Interviewer: The target is a 4Fe-4S ferredoxin from the TACK group: MIASGKALLTQRIKVSRGEIHIIDERCKQCRLCIELCPKEVLQESEKVNEKGYHLPEVIEKPEEGKICVACGICEIACPEYAIWVKEKKKNHQNGEINGKSSSNR

The starting minibinder is: MDIAEIIDEFIKDMPKISKKMKKKFGKVMKKRFKYELKKGKGKISAKELKEKFKRFKKAMNNPDVDPDEMMEKFIKAMAKAQ

Computed backbone of the complex, before any changes:
Amino acid sequence: MIASGKALLTQRIKVSRGEIHIIDERCKQCRLCIELCPKEVLQESEKVNEKGYHLPEVIEKPEEGKICVACGICEIACPEYAIWVKEKKKNHQNGEINGKSSSNR
Amino acid sequence: MDIAEIIDEFIKDMPKISKKMKKKFGKVMKKRFKYELKKGKGKISAKELKEKFKRFKKAMNNPDVDPDEMMEKFIKAMAKAQ
Repeated sequence: MIASGKALLTQRIKVSRGEIHIIDERCKQCRLCIELCPKEVLQESEKVNEKGYHLPEVIEKPEEGKICVACGICEIACPEYAIWVKEKKKNHQNGEINGKSSSNR
Repeated sequence: MDIAEIIDEFIKDMPKISKKMKKKFGKVMKKRFKYELKKGKGKISAKELKEKFKRFKKAMNNPDVDPDEMMEKFIKAMAKAQ
């Protein structure tokens, strides 16, 4: 398998990244954040809070483009203010080729 | 700037979304933030709301997002949750 030019194939992308924070005890399992995340990085988990509501969890899959981009849609949608996003500093470095390489040393 | 003005300004500055959809979105957002519209009753500040809307608008411009589809989905989901 030859991956010539992989570093040269990365493009300069100004991508805002986000760090998703969940306040467990506020969540009431409305699922709006899950349904509305355009990057699909949120799913319902088996974890429950003290009131028995299933919490969302963050599952990122960069190889599929499922990464948080700090859009804030989940924050606006959540009526309980149980989820918020902290914008991370943009990284201008070209990334590796989507991390698809499964055989590393 | 008060919460109502922030919501109205945000709707005005939305990406190219139909006038009908902007009207529906406005109603949904005013209901979503009805307590913030009442003086001293909200859980978030006007500044916080403005920052959230700024990020929402940026998301609607993301090439991986179909703005009409996302807006329609948002309006439907928020109205249902009401």

Designer: The structures are computed rather than measured, so every binding effect drawn from them is a prediction.

Interviewer: Is a mutant with R32E and K58F predicted to gain or lose affinity?

Designer: Likely to lose a lot. In helix 2, the binder's Arg32 hydrogen-bonds to target Tyr81 and the backbone of Ile76 and Cys78, while its Lys58 bonds to target Ser16. Neither replacement side chain normally donates hydrogen bonds, a possible reason no reliable complex emerges.

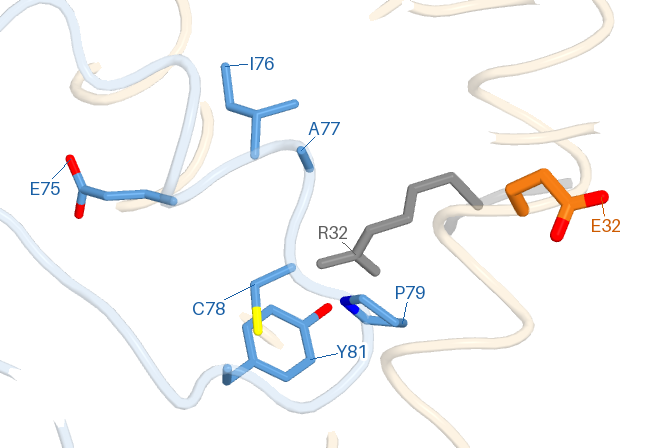
R32E overlaid on the earlier pose near target Ile76, Cys78 and Tyr81, with old side chains gray, new ones orange and target residues blue. Dashes in these pictures mark polar contacts in a single prediction; the discussion ignores those that don't recur across predictions.

Interviewer: Are E5D and F53L expected to make a stronger binder?

Designer: No, the prediction is about equivalent. Binder position 5 has no lasting target contact either way. In helix 3, Phe53 rests against target Ile76, which the smaller leucine only grazes, so that contact seems to have some slack.

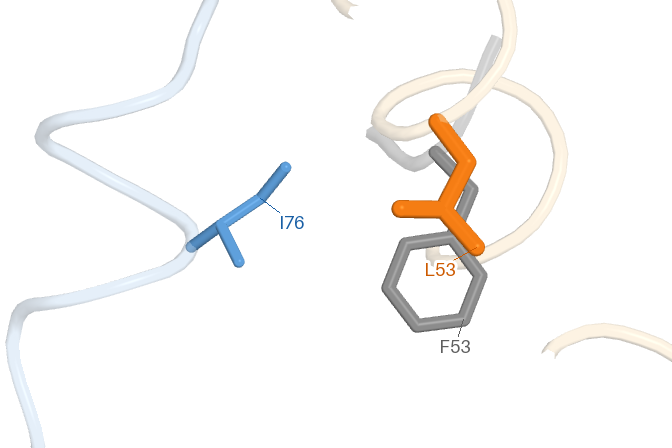
F53L beside target Ile76.

Interviewer: Are R32Y and E36Q worth making?

Designer: Probably not; binding is predicted to fall, and the placement becomes uncertain. The binder's Arg32 and Glu36 both hydrogen-bond to target Tyr81. The replacements are polar too, but may not reproduce that geometry or arginine's bonds to the target backbone.

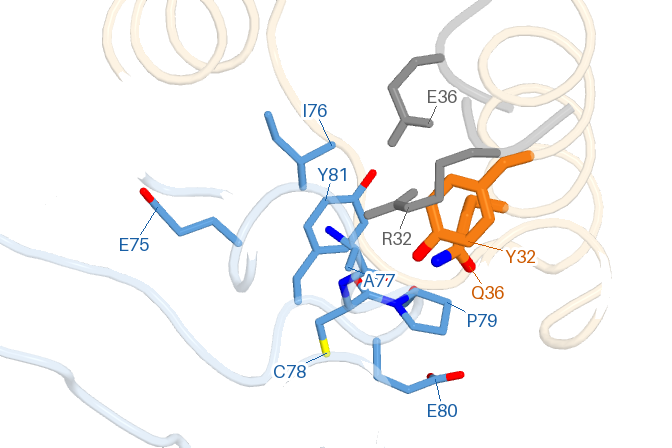
R32Y and E36Q overlaid on the earlier pose near target Ile76, Cys78 and Tyr81.

Interviewer: Do R55Y, K73N and M78Y favor complex formation?

Designer: They are predicted to disfavor it. The binder's Arg55 forms a salt bridge with target Glu75, which tyrosine cannot. In helix 4, Lys73 bonds to the target's Glu35 backbone and Met78 touches target Leu32 and Ala77. Without a dependable model, I can't apportion the loss.

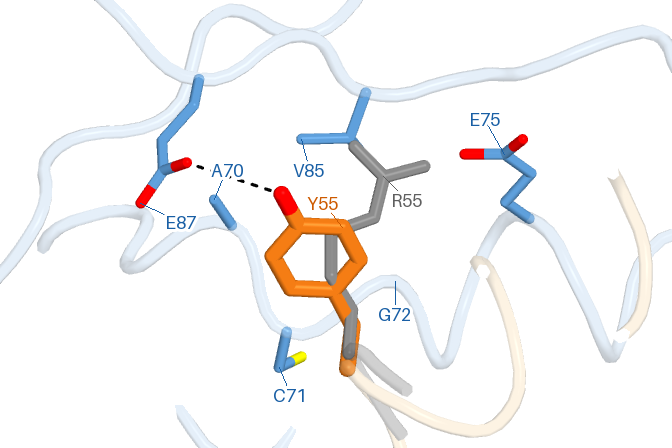
R55Y near target Glu75 and Val85.

Interviewer: What's the likely effect of F53M with F56R?

Designer: Likely a large loss in binding, with no convincing arrangement. Both binder phenylalanines touch target Ile76, and Phe56 also covers Ile73. Arginine would bring a charge onto this greasy patch, which is probably costly.

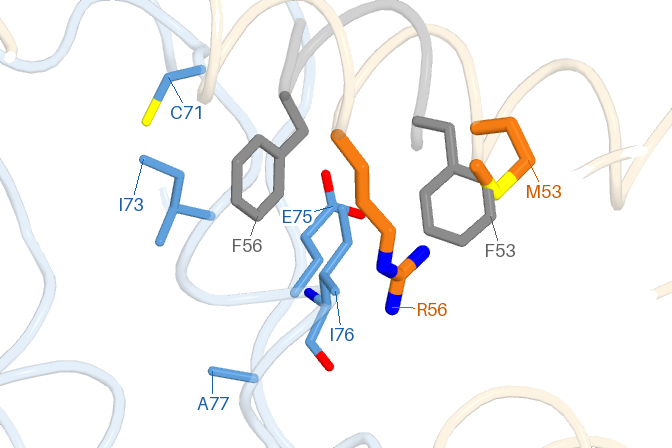
F56R and F53M overlaid on the earlier pose near target Ile73 and Ile76.

Interviewer: Does the predicted affinity rise or fall with N62L and A77V?

Designer: It likely rises substantially, and this becomes the working design. The binder's loop residue Asn62 only brushes target Val69, whereas leucine settles against it. Binder Val77 keeps alanine's contact with target Leu36, which binder Met78 now also reaches. Extra nonpolar burial at either site could explain the gain.

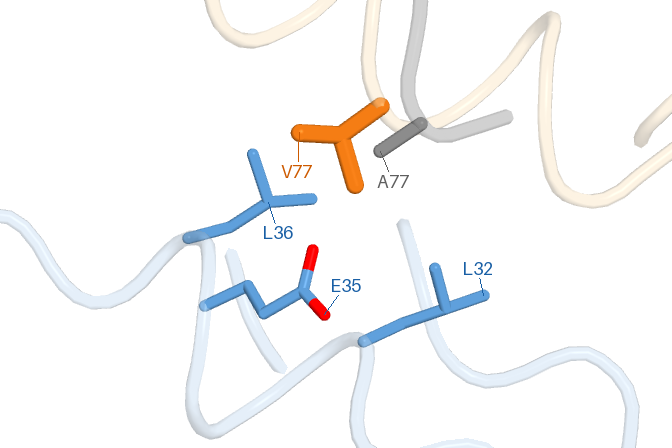
A77V near target Leu32, Glu35 and Leu36.

Interviewer: Do I44M and K52R strengthen that design?

Designer: Yes, it is predicted stronger, and both carry forward. The binder's loop position 44 still touches target Tyr81, and Arg52, like lysine, lies along target Glu75 and Ile76, pairing with the glutamate's charge. Binder Arg55 loses its bond to the target's Val85 backbone, so the contacts don't explain the gain.

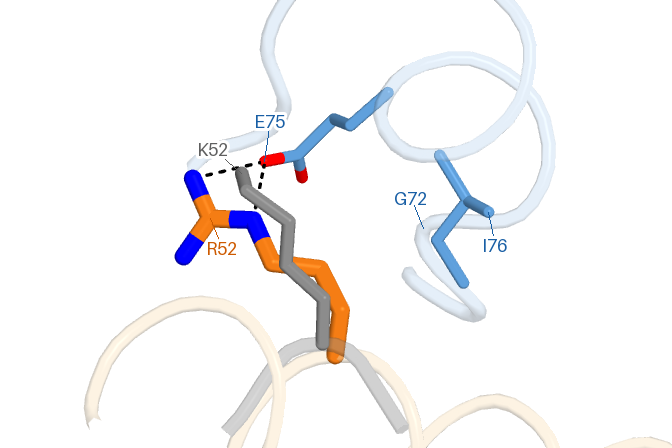
K52R near target Glu75 and Ile76.

Interviewer: How about M44L with L62Y?

Designer: Probably not worth it; binding is predicted to fall. The new side chains still meet target Tyr81 and Val69, respectively, and binder Arg55 even regains its backbone bond. The contacts offer no clear cause.

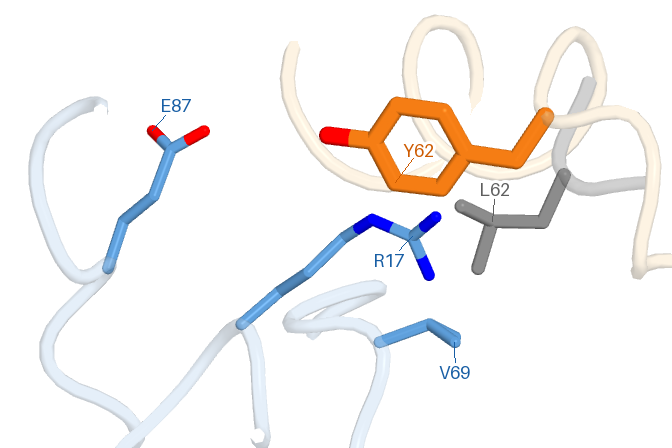
L62Y near target Val69, with the old binder laid onto the new pose.

Interviewer: Is the complex favored or disfavored by K43R and R52L?

Designer: Strongly disfavored in the prediction, with no trustworthy placement. The binder's Lys43 leans on target Tyr81, as arginine plausibly could. Leucine at 52, however, cannot form the salt bridge to target Glu75.

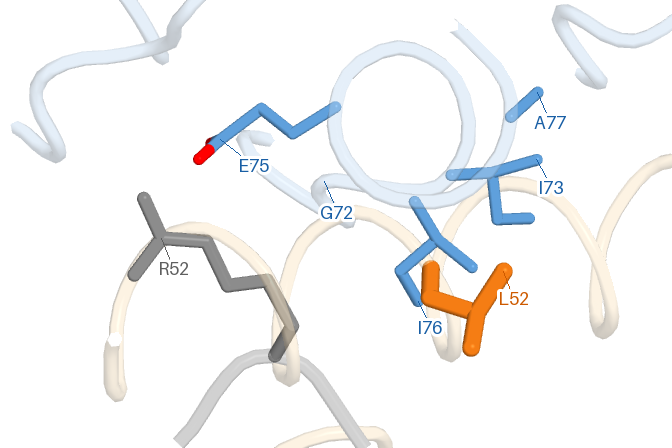
R52L overlaid on the earlier pose near target Glu75 and Ile76.

Interviewer: What should R52N, K58R and I75V do?

Designer: They are predicted to weaken binding sharply, leaving the complex poorly defined. The binder's Lys58 and Ile75 have no persistent target contacts in the working design. That points toward Asn52, which is short and uncharged where arginine paired with target Glu75.

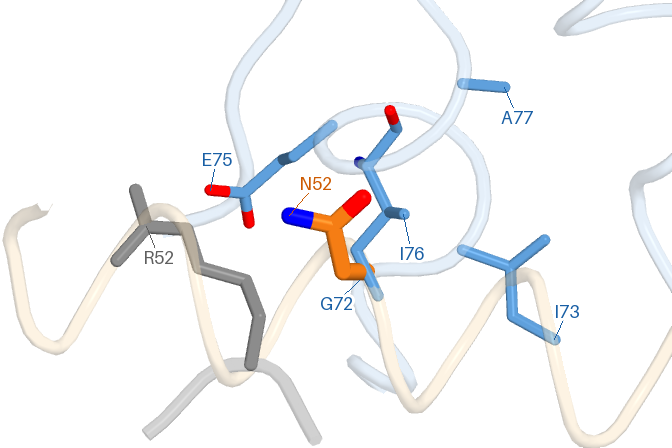
R52N overlaid on the earlier pose near target Glu75 and Ile76.

Interviewer: Is K43R with R52K expected to gain or lose affinity?

Designer: Likely neither, so the working design stays. Binder Lys52 preserves the salt bridge, and Arg43 touches target Tyr81, though near the like-charged target Arg26. This mutant differs from the K43R and R52L one only at 52, suggesting that positive charge there matters.

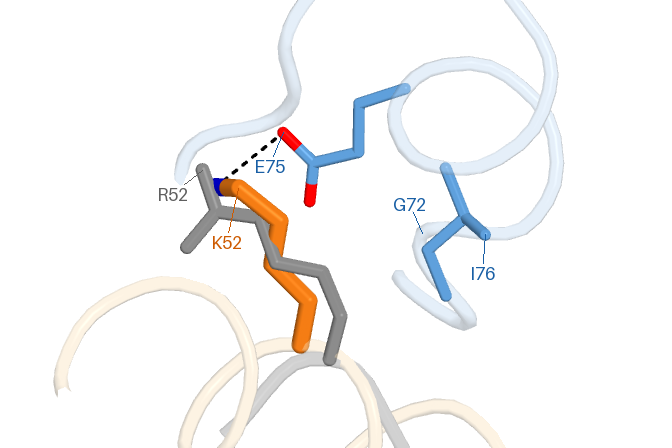
R52K near target Glu75 and Ile76.

Interviewer: Is a mutant with R52N, F56M and K58R stronger?

Designer: No, it is predicted far weaker, with no settled binding mode. It gives up the charge facing target Glu75 and the ring covering target Ile73 and Ile76. The missing charge fits the earlier losses, but the substitutions aren't separated here.

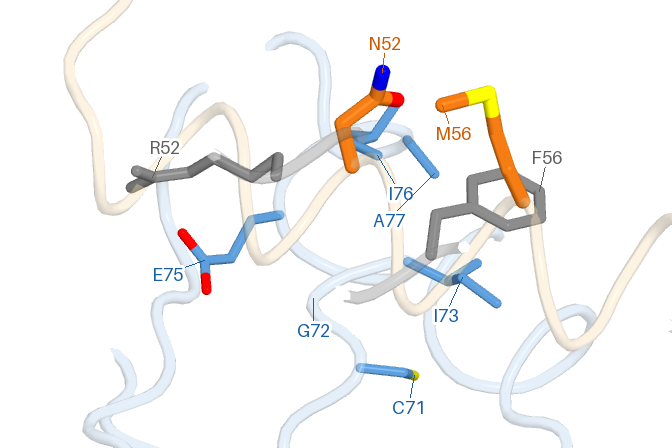
R52N and F56M overlaid on the earlier pose near target Ile73, Glu75 and Ile76.

Interviewer: Is K58E with F74M worthwhile?

Designer: Probably not; a steep fall in binding is predicted. Binder position 58 stays out of steady contact, and Met74 in helix 4 retains phenylalanine's partners, target Leu36 and Ile73. The contacts don't account for it, though a flexible chain may fit less snugly than the ring.

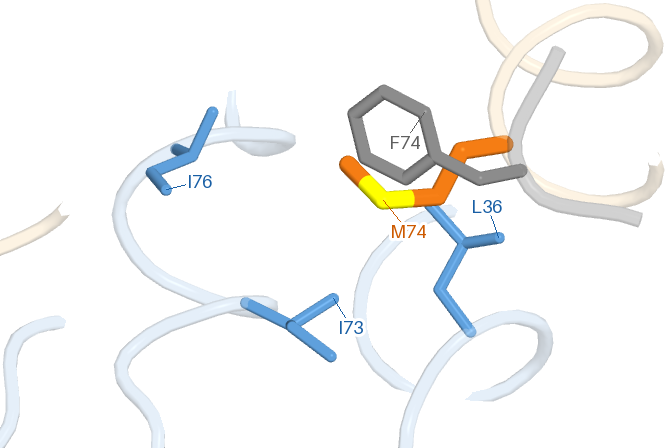
F74M near target Leu36, Ile73 and Ile76.

Interviewer: How do K43S, M44P and A81V affect complex formation?

Designer: They are predicted to disfavor it heavily. Binder Pro44 still touches target Tyr81, but Ser43 doesn't, and binder Arg32 loses both its hydrogen bond and its packing there. Binder Val81 keeps alanine's contact with target Leu32. The altered loop may unsettle the cluster around the tyrosine.

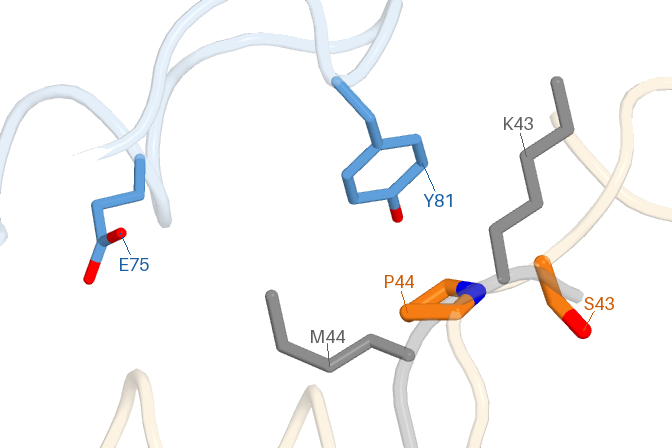
M44P and K43S near target Glu75 and Tyr81.

Interviewer: What's the likely effect of K73R and F74I?

Designer: Likely a large loss in binding. Binder Arg73 keeps the bond to the target's Glu35 backbone and Ile74 still meets target Leu36 and Ile73, although binder Arg32 no longer lies against target Tyr81. Both mutants lacking Phe74 fare badly, hinting that its shape matters, but each carries another substitution.

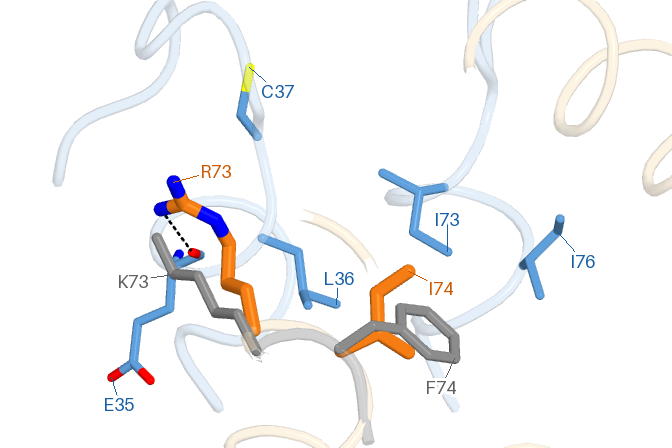
F74I and K73R near target Glu35, Leu36 and Ile73.

Interviewer: Are F56Y and K73L predicted to raise or lower affinity?

Designer: They are expected to lower it greatly, and the docking becomes uncertain. Tyrosine brings a hydroxyl toward the nonpolar target Ile73 and Ile76, while leucine cannot make binder Lys73's hydrogen bond to the target backbone. Either could be responsible.

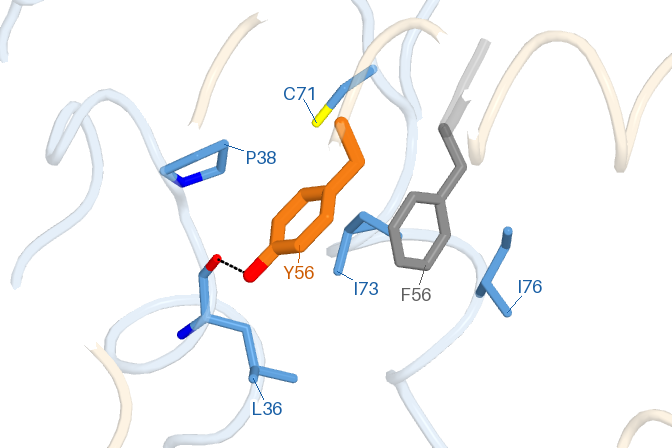
F56Y near target Cys71, Ile73 and Ile76.

Interviewer: Are F56M, K58R and N61Q expected to give a stronger binder?

Designer: Yes, stronger in the prediction, and all three enter the working design. Binder Met56 keeps the backbone bond to target Cys71 and the contact with Ile73, but lets go of Ile76. Binder Arg58 gains a salt bridge to target Glu87, despite nearby target Lys89, while position 61 stays out of contact. The bridge may help, though it isn't tested alone. The earlier loss with F56M and K58R now looks attributable to R52N.

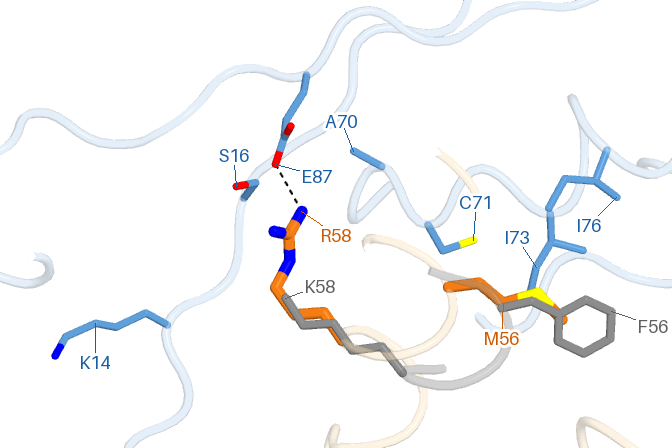
F56M and K58R near target Cys71, Ile73 and Glu87.

Interviewer: Would E5D with R52N be worth it?

Designer: Probably not; binding is predicted to plunge, with no credible complex. E5D lies away from the interface and appeared harmless earlier, which again implicates losing the salt bridge to target Glu75.

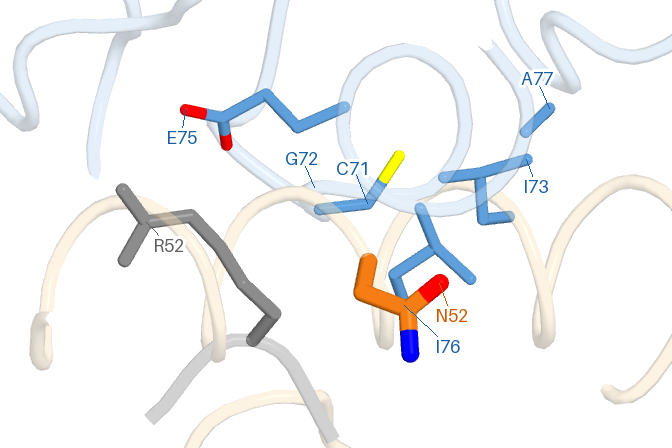
R52N overlaid on the earlier pose near target Glu75 and Ile76.

Interviewer: Which design comes out best overall?

Designer: The one carrying I44M, K52R, F56M, K58R, N61Q, N62L and A77V, predicted to bind far better than the start: MDIAEIIDEFIKDMPKISKKMKKKFGKVMKKRFKYELKKGKGKMSAKELKERFKRMKRAMQLPDVDPDEMMEKFIKVMAKAQ

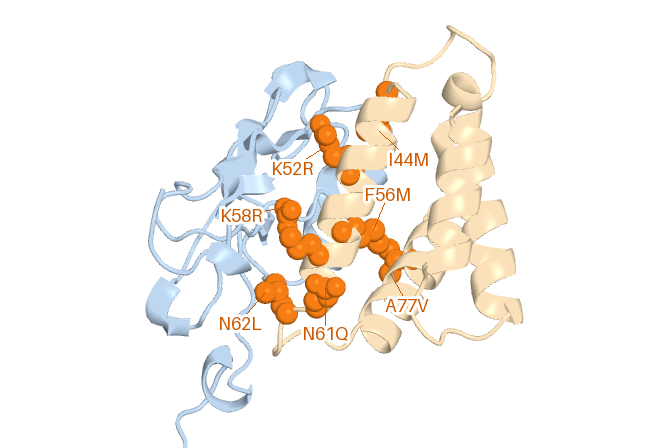
The final complex, with the target pale blue, the binder pale orange and changed side chains as orange spheres.

Interviewer: What does this target want from a binder?

Designer: The predictions most clearly favor arginine or lysine at binder position 52, facing target Glu75. Arg55 shares that glutamate, and Arg58 can reach target Glu87. Around target Tyr81, they favor binder Arg32 and Glu36 for hydrogen bonds, with long side chains at 43 and 44. Binder Lys73 supplies a bond to the target's Glu35 backbone.

Elsewhere they favor nonpolar binder residues: phenylalanine or methionine at 56 and phenylalanine at 74 against target Ile73, leucine at 62 against target Val69, and valine at 77 against target Leu36.

They argue against a neutral residue at 52 and, more tentatively because those substitutions come in combinations, against replacing Arg32 or Phe74, putting charge or a hydroxyl at 56, or placing serine and proline at 43 and 44.